Let's begin with the surface that the binder covers: a stretch of β-sheet where tyrosine, valine and phenylalanine side chains lie among charged ones, bordered by loops rich in aspartate. It belongs to our target, a carboxypeptidase regulatory-like domain-containing protein from a Bacillota bacterium.

Here is the target sequence: MKVPEGTHDVGVEPRVDGMKPQRVTGIEVPGGNTVEKTITIGTLGLLRVRLIADGKPFNKARIEVYDDYDDYVTDLTRVAGGTFEARLPGGTYRLVIEPDDLDSYDVEFIDGIELDDGQTVESNVTLREF

And here is our starting design, an 88-residue minibinder: MEIYFVPLRNGSRYRVRVEREGEKLIFYIQKEGDDEILEVIYENKIAYFAHLGEEVSREKKRDYKSILFFISRELGLEMTLRRLRVLR

Here is the predicted structure of the unmutated complex.
Amino acid sequence: MKVPEGTHDVGVEPRVDGMKPQRVTGIEVPGGNTVEKTITIGTLGLLRVRLIADGKPFNKARIEVYDDYDDYVTDLTRVAGGTFEARLPGGTYRLVIEPDDLDSYDVEFIDGIELDDGQTVESNVTLREF
Amino acid sequence: MEIYFVPLRNGSRYRVRVEREGEKLIFYIQKEGDDEILEVIYENKIAYFAHLGEEVSREKKRDYKSILFFISRELGLEMTLRRLRVLR
């Protein structure tokens, strides 16, 4: 079954079972006391994309992240200079880059991004014009 | 003709019908309970979809992408998403 499973039992939930590189915040939380079972926190990876159009940084787009179950995970956060990023657990991801102006630019995507805990993965993406 | 039933993690459930027409595949994607059907034409490693209007929520547009990614994996297809441009 290739549907993303319903995670109706979600909370702080690993996407996959046993939590190898886990999807958690990568640092010790201030205050630190969890009252329940300790969820082991690994260092998150950093997934970064730099968009380029006409040889210049381009930031009028949304970049959606999908996981290897084909579920939508999050959008990358726009920082400066056409750069978008998010902290994510180690895993395999696909990005969908959707320009705001679909009359001028096509949707782009990047398959098979493997992100390890603590790793930074950067991709430069040049938008294709209509 | 193949039919897939796809429950997404957000609780939405979709039906996908796959038709072969020569060297094309056509995906008919419908959320259960809706009358609307999205038609996607797959040819030459490109999935062409019509521009979805603003009446389609962002969440539903993301659902459609999840479904297409699922189908591409299930059928072993390479797939690039493109806006349908030929008869706009």

The binder meets this surface mainly through a helix and its last strand. Each variant is made from the best design so far, which we'll call the parent. The structures and binding effects, however believable, are all computed, and none is measured.

## Variant 1: P7E

Incorporating P7E is predicted to leave affinity about where it is. In the binder's first strand, neither proline nor glutamate keeps hold of the target, so although the binder shifts, the new charge has no regular partner. We keep the parent.

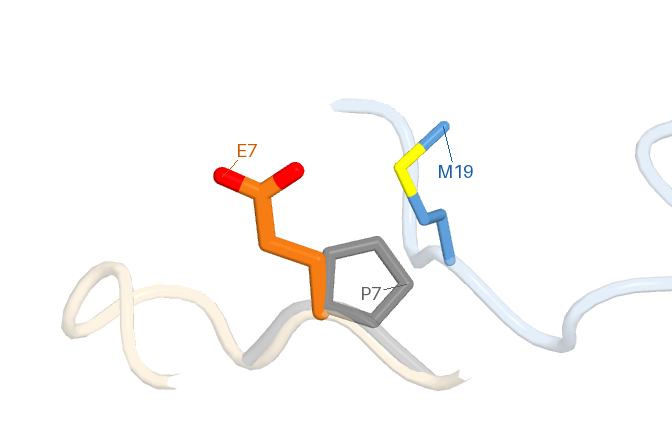
P7E near target Met19, with the old binder laid onto the new pose, the old side chain in gray, the new in orange and target residues in blue. Only one of the repeated predictions is pictured each time, with dashes for its possible hydrogen bonds; a bond that most other predictions lack is treated as absent in the text.

## Variant 2: S66D

The predicted affinity of the S66D variant, set against the parent, comes out behind. Ser66, on the binder's helix, hydrogen-bonds to the backbone of target Asp70. With aspartate, the binder cannot be placed reliably. A negative charge probably sits poorly beside this acidic loop, and serine stays.

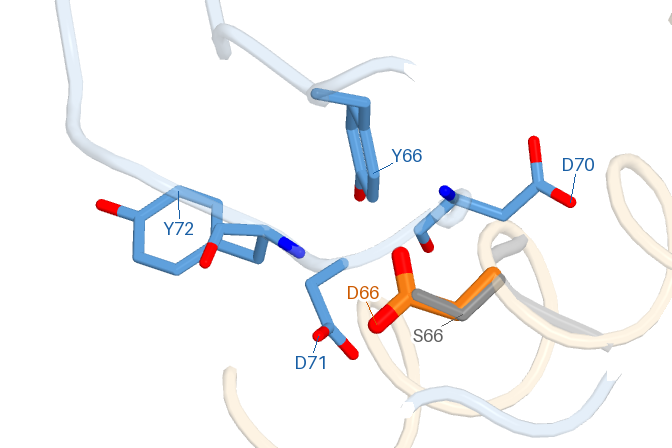
S66D laid onto the parent's pose, with target Tyr66, Asp70, Asp71 and Tyr72.

## Variant 3: K65Y

Next to the parent, the K65Y variant is predicted to bind far better. Lys65, on the binder's helix, forms salt bridges with target Glu64 and Glu98 and lies against Tyr66 and Val96. Tyrosine gives up the bridges but keeps that packing, reaches target Phe109 and hydrogen-bonds to Glu98. Its ring seems to suit the hydrophobic patch while its hydroxyl serves the polar rim.

As the pose adjusts, binder Arg58 and Lys61 pair with target Glu98, and binder Thr80 leaves Phe109. This becomes our parent.

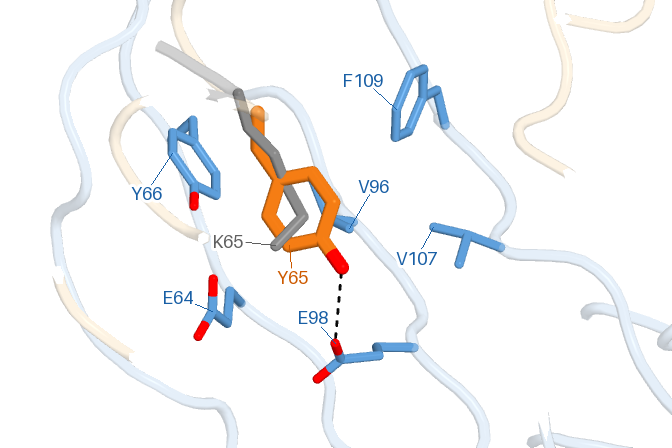
K65Y with target Glu64, Tyr66, Val96, Glu98 and Phe109.

## Variant 4: F69D

Incorporating F69D is expected to reduce affinity sharply. From the binder's helix, Phe69 nestles among target Tyr66, Asp70, Arg94, Val96 and Phe109. With aspartate, no convincing complex emerges, presumably because we remove a large nonpolar surface and put a charge where it is costly to bury. We keep phenylalanine.

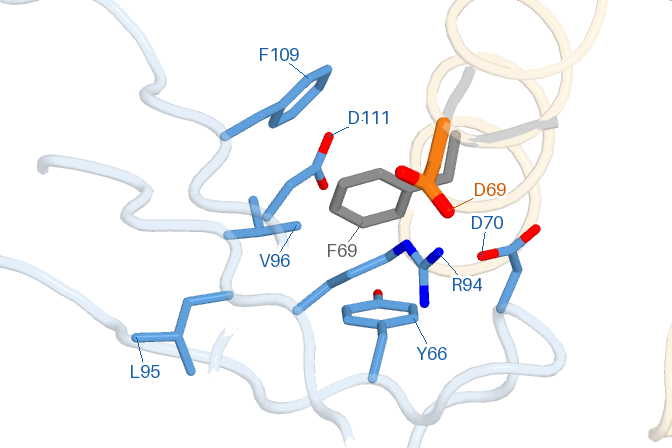
F69D laid onto the parent's pose, with target Tyr66, Asp70, Arg94, Val96 and Phe109.

## Variant 5: R82M

The modelled affinity of the R82M variant comes out roughly even with the parent's. Arg82, in the binder's last strand, forms a salt bridge with target Asp106 and touches Phe130, while methionine rests on target Phe109 instead. In the shifted pose, binder Leu68 and Leu81 leave Phe109, and Leu81 loses its backbone bond to target Val107. But binder Leu84 reaches Val107, and binder Arg88 bonds to the backbone of target Asp103. The changes appear to cancel, and the parent stands.

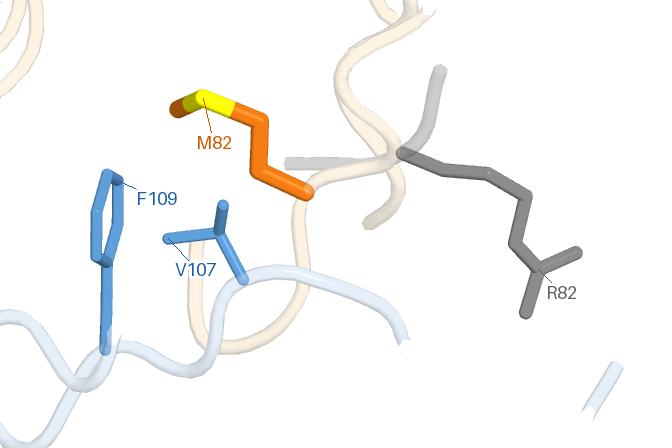
R82M with target Val107 and Phe109, the old binder laid onto the new pose.

## Variant 6: F70L

Next to the parent, the F70L variant is predicted to bind worse. Phe70, on the binder's helix, only grazes target Asp70, and leucine packs against it more fully. Yet the binder moves, costing Leu81 its backbone bond to target Val107, and binder Arg82 its packing against target Asp106 and Phe130. Those distant losses may outweigh the local gain, and we drop the edit.

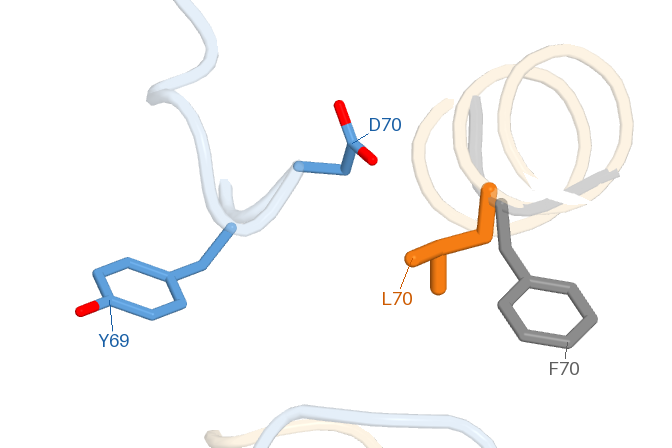
F70L with target Tyr69 and Asp70, the old binder laid onto the new pose.

## Variant 7: R62M

Incorporating R62M is predicted to reduce affinity greatly. The binder's Arg62, on the helix, forms salt bridges with target Glu64 and Asp75 and a hydrogen bond with Tyr72. Methionine retains only the packing against Tyr72, and binder Arg58 switches from target Glu98 to Asp75. The polar network is apparently worth more than any repulsion from the target's own Arg62 nearby, so arginine stays.

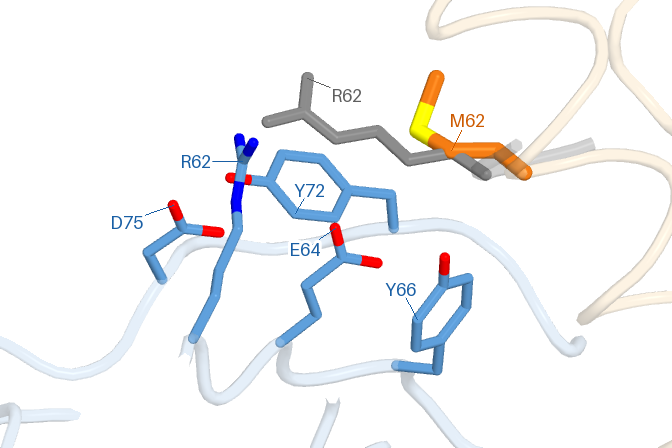
R62M with target Arg62, Glu64, Tyr72 and Asp75.

## Variant 8: L52D

The computed affinity of the L52D variant, set against the parent, comes out ahead. Neither residue in this binder loop makes lasting contact with the target, so the contacts don't explain the gain. Aspartate may simply suit the loop better. We carry L52D forward.

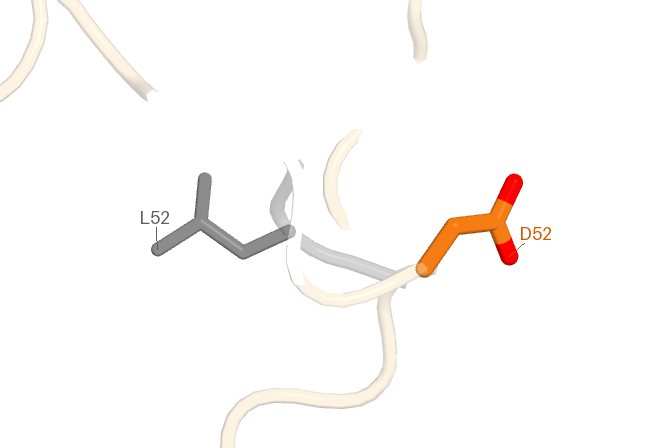
L52D, the old binder laid onto the new pose, with no target residue near enough to draw.

## Variant 9: D34E

Next to the parent, the D34E variant is predicted to bind about equally well. The edit lengthens a side chain in a binder loop while keeping its charge, and neither version engages the target. The parent stays.

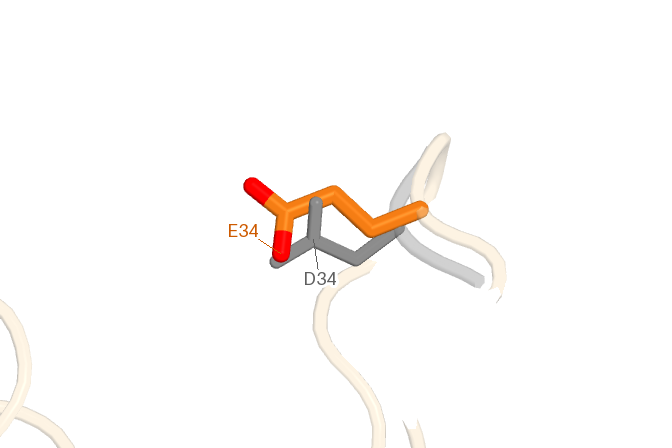
D34E, with no target residue close enough to show.

## Variant 10: K31E

Incorporating K31E is not expected to alter affinity appreciably. This reverses a charge in the binder's third strand, but neither lysine nor glutamate has a stable partner on the target, which likely explains the indifference. We keep lysine.

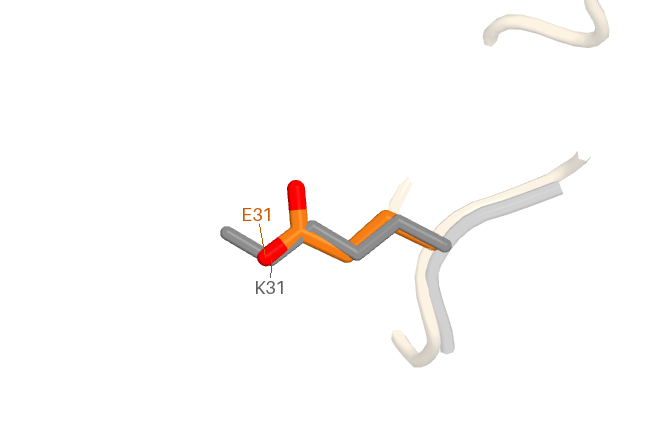
K31E, with no target residue within drawing range.

## Variant 11: F49Y

In predicted affinity, the F49Y variant comes out ahead of the parent. Phe49, in the binder's fifth strand, has no persistent target contact, and tyrosine just brushes target Leu102. The pose also shifts, letting binder Thr80 pack against and hydrogen-bond to target Asp106, so the added hydroxyl may help indirectly. F49Y joins K65Y and L52D in the parent.

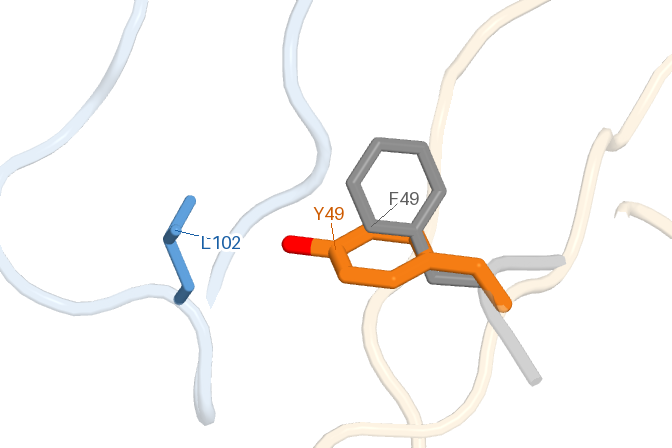
F49Y with target Leu102, the old binder laid onto the new pose.

## Variant 12: L8R

Next to the parent, the L8R variant is predicted to bind far worse. Leu8, in the binder's first strand, hardly reaches target Asp71. Arginine forms salt bridges with target Asp67 and Asp71 and lies against Tyr69, which sounds attractive. But its binder neighbour Arg9 loses its own bridge to Asp67 and its backbone hydrogen bond to Asp71, and the shift takes binder Met79 off target Phe109. The newcomer seems to compete for partners already taken, and we leave it out.

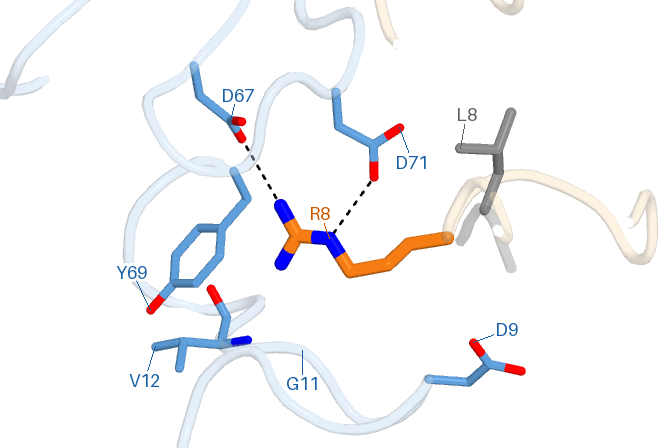
L8R with target Asp67, Tyr69 and Asp71, the old binder laid onto the new pose.

## Variant 13: R82M

Incorporating R82M into the present parent is predicted to reduce affinity severely. As before, this strand position trades target Asp106 and Phe130 for Phe109. This time the shift breaks binder Thr80's hydrogen bond to Asp106, costs binder Arg9 bonds to target Asp67 and Asp71, and brings binder Arg83 near the like charge of target Arg128.

The same edit was neutral before L52D and F49Y, so its cost appears to depend on the pose it disturbs. We keep arginine.

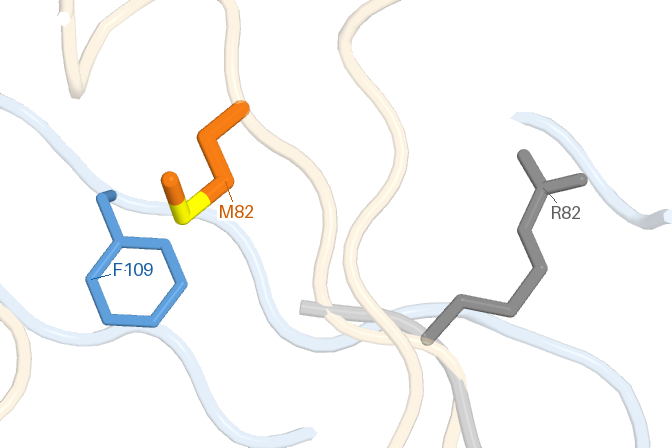
R82M with target Phe109, the old binder laid onto the new pose.

## Variant 14: T80K

The modelled affinity of the T80K variant comes out about level with the parent's. In the binder's last strand, lysine gives up threonine's hydrogen bond to target Asp106 but stays against that residue and, in a shifted pose, forms a salt bridge with target Glu108. It looks like a fair exchange, and the parent stands.

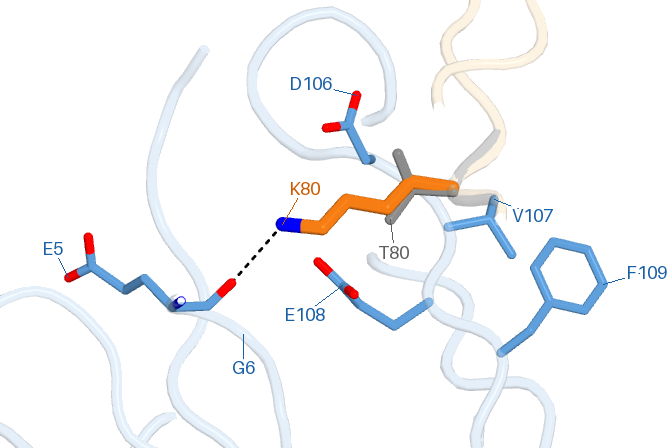
T80K with target Asp106 and Glu108, the old binder laid onto the new pose.

## Variant 15: I67V

Next to the parent, the I67V variant is computed to bind much worse. Neither residue at this helix position steadily touches the target. The binder shifts, and its Arg85 swaps a salt bridge with target Asp103 for a hydrogen bond to that residue's backbone. That hardly explains so large a loss; perhaps the missing methyl group loosens the binder's own packing. Isoleucine stays.

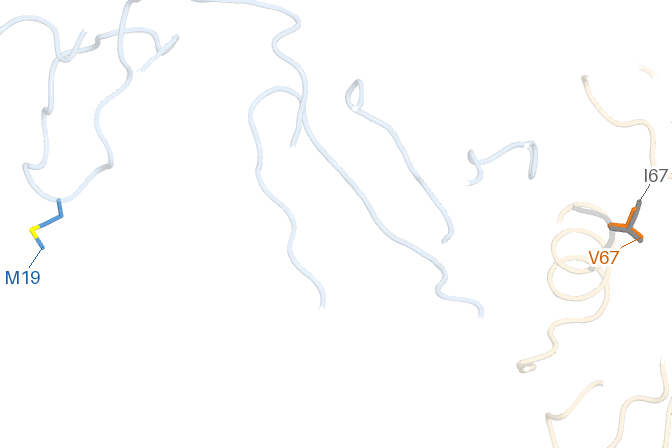
I67V with target Met19.

## Variant 16: R17Q

Incorporating R17Q is predicted to make little difference to affinity. The pose moves, but neither arginine nor glutamine in the binder's second strand holds on to the target, so removing the charge breaks no pairing there. We keep the parent.

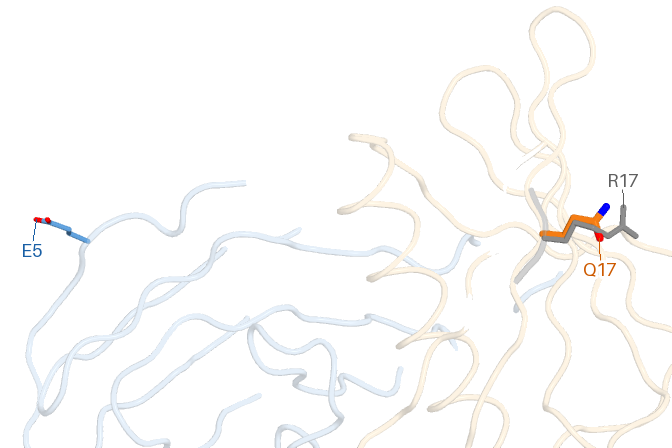
R17Q with target Glu5.

## Variant 17: L81R

The predicted affinity of the L81R variant, set against the parent, comes out about even. Binder Leu81 lies against target Val107 and Phe109 and pairs backbone to backbone with Val107. Arginine instead contacts target Glu108 and forms a salt bridge with Asp106.

The last strand seems to slide into a new register, pairing binder Thr80 with target Phe109 and binder Arg82 with target Val107. That may offset the contacts lost by binder Arg9, Lys61 and Leu68. The parent stays.

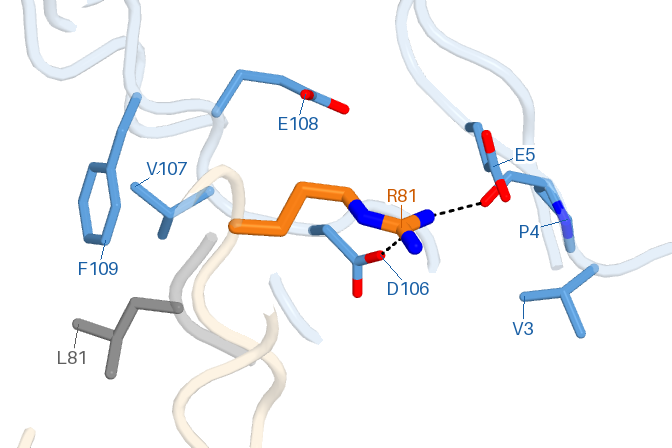
L81R with target Asp106, Val107, Glu108 and Phe109, the old binder laid onto the new pose.

## Variant 18: R58M

Next to the parent, the R58M variant is predicted to bind worse. Arg58, on the binder's helix, rests against target Arg62 and forms salt bridges with target Glu64 and Glu98. In a shifted pose, methionine keeps the packing and avoids the like charge, but loses the bridges, which seem to matter more. We keep arginine.

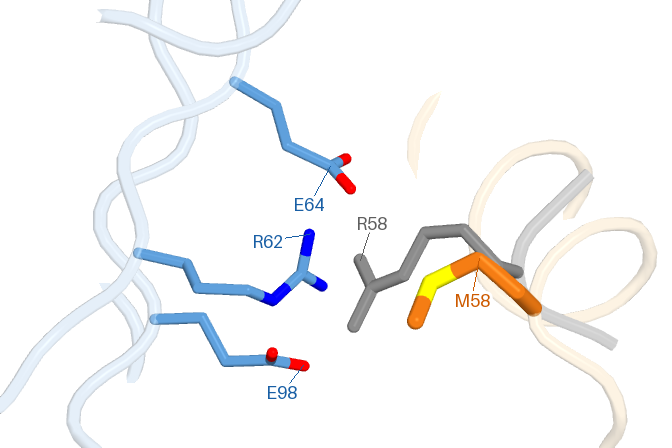
R58M with target Arg62, Glu64 and Glu98.

## What this target wants

The best design carries K65Y, L52D and F49Y. It is predicted to bind far better than the start, and its interface is modelled with confidence.

Here is its sequence: MEIYFVPLRNGSRYRVRVEREGEKLIFYIQKEGDDEILEVIYENKIAYYAHDGEEVSREKKRDYYSILFFISRELGLEMTLRRLRVLR

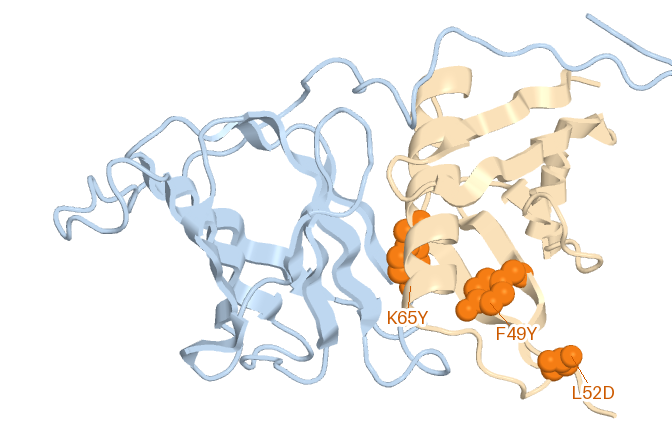
The whole final complex, with the target in pale blue, the binder in pale orange and the side chains changed by F49Y, L52D and K65Y as orange spheres.

The predictions favor an aromatic centre on the binder's helix. Tyr65 and Phe69 cover target Tyr66, Val96 and Phe109, and the hydroxyl of Tyr65 reaches target Glu98. Around that centre they favor positive side chains with acidic partners: binder Arg58 and Arg62 for target Glu64, Asp75 and Glu98, binder Arg9 for target Asp67 and Asp71, and binder Arg82 for target Asp106. Binder Arg83 and Arg85 also pair with target Asp103, though neither they nor Arg9 are tested by an edit.

The binder's last strand pairs with the target's backbone and accepts a positive residue at 80 or 81, without gain. The predictions also prefer a small, neutral serine at binder position 66, along with binder Tyr49, Asp52, Ile67 and Phe70, which touch the target little or not at all.

What they advise against is aspartate at binder positions 66 or 69, methionine in place of the salt-bridging arginines, and an arginine at 8 that competes with its neighbour. On this surface, a new contact has to be weighed against whatever the rest of the binder gives up to make it.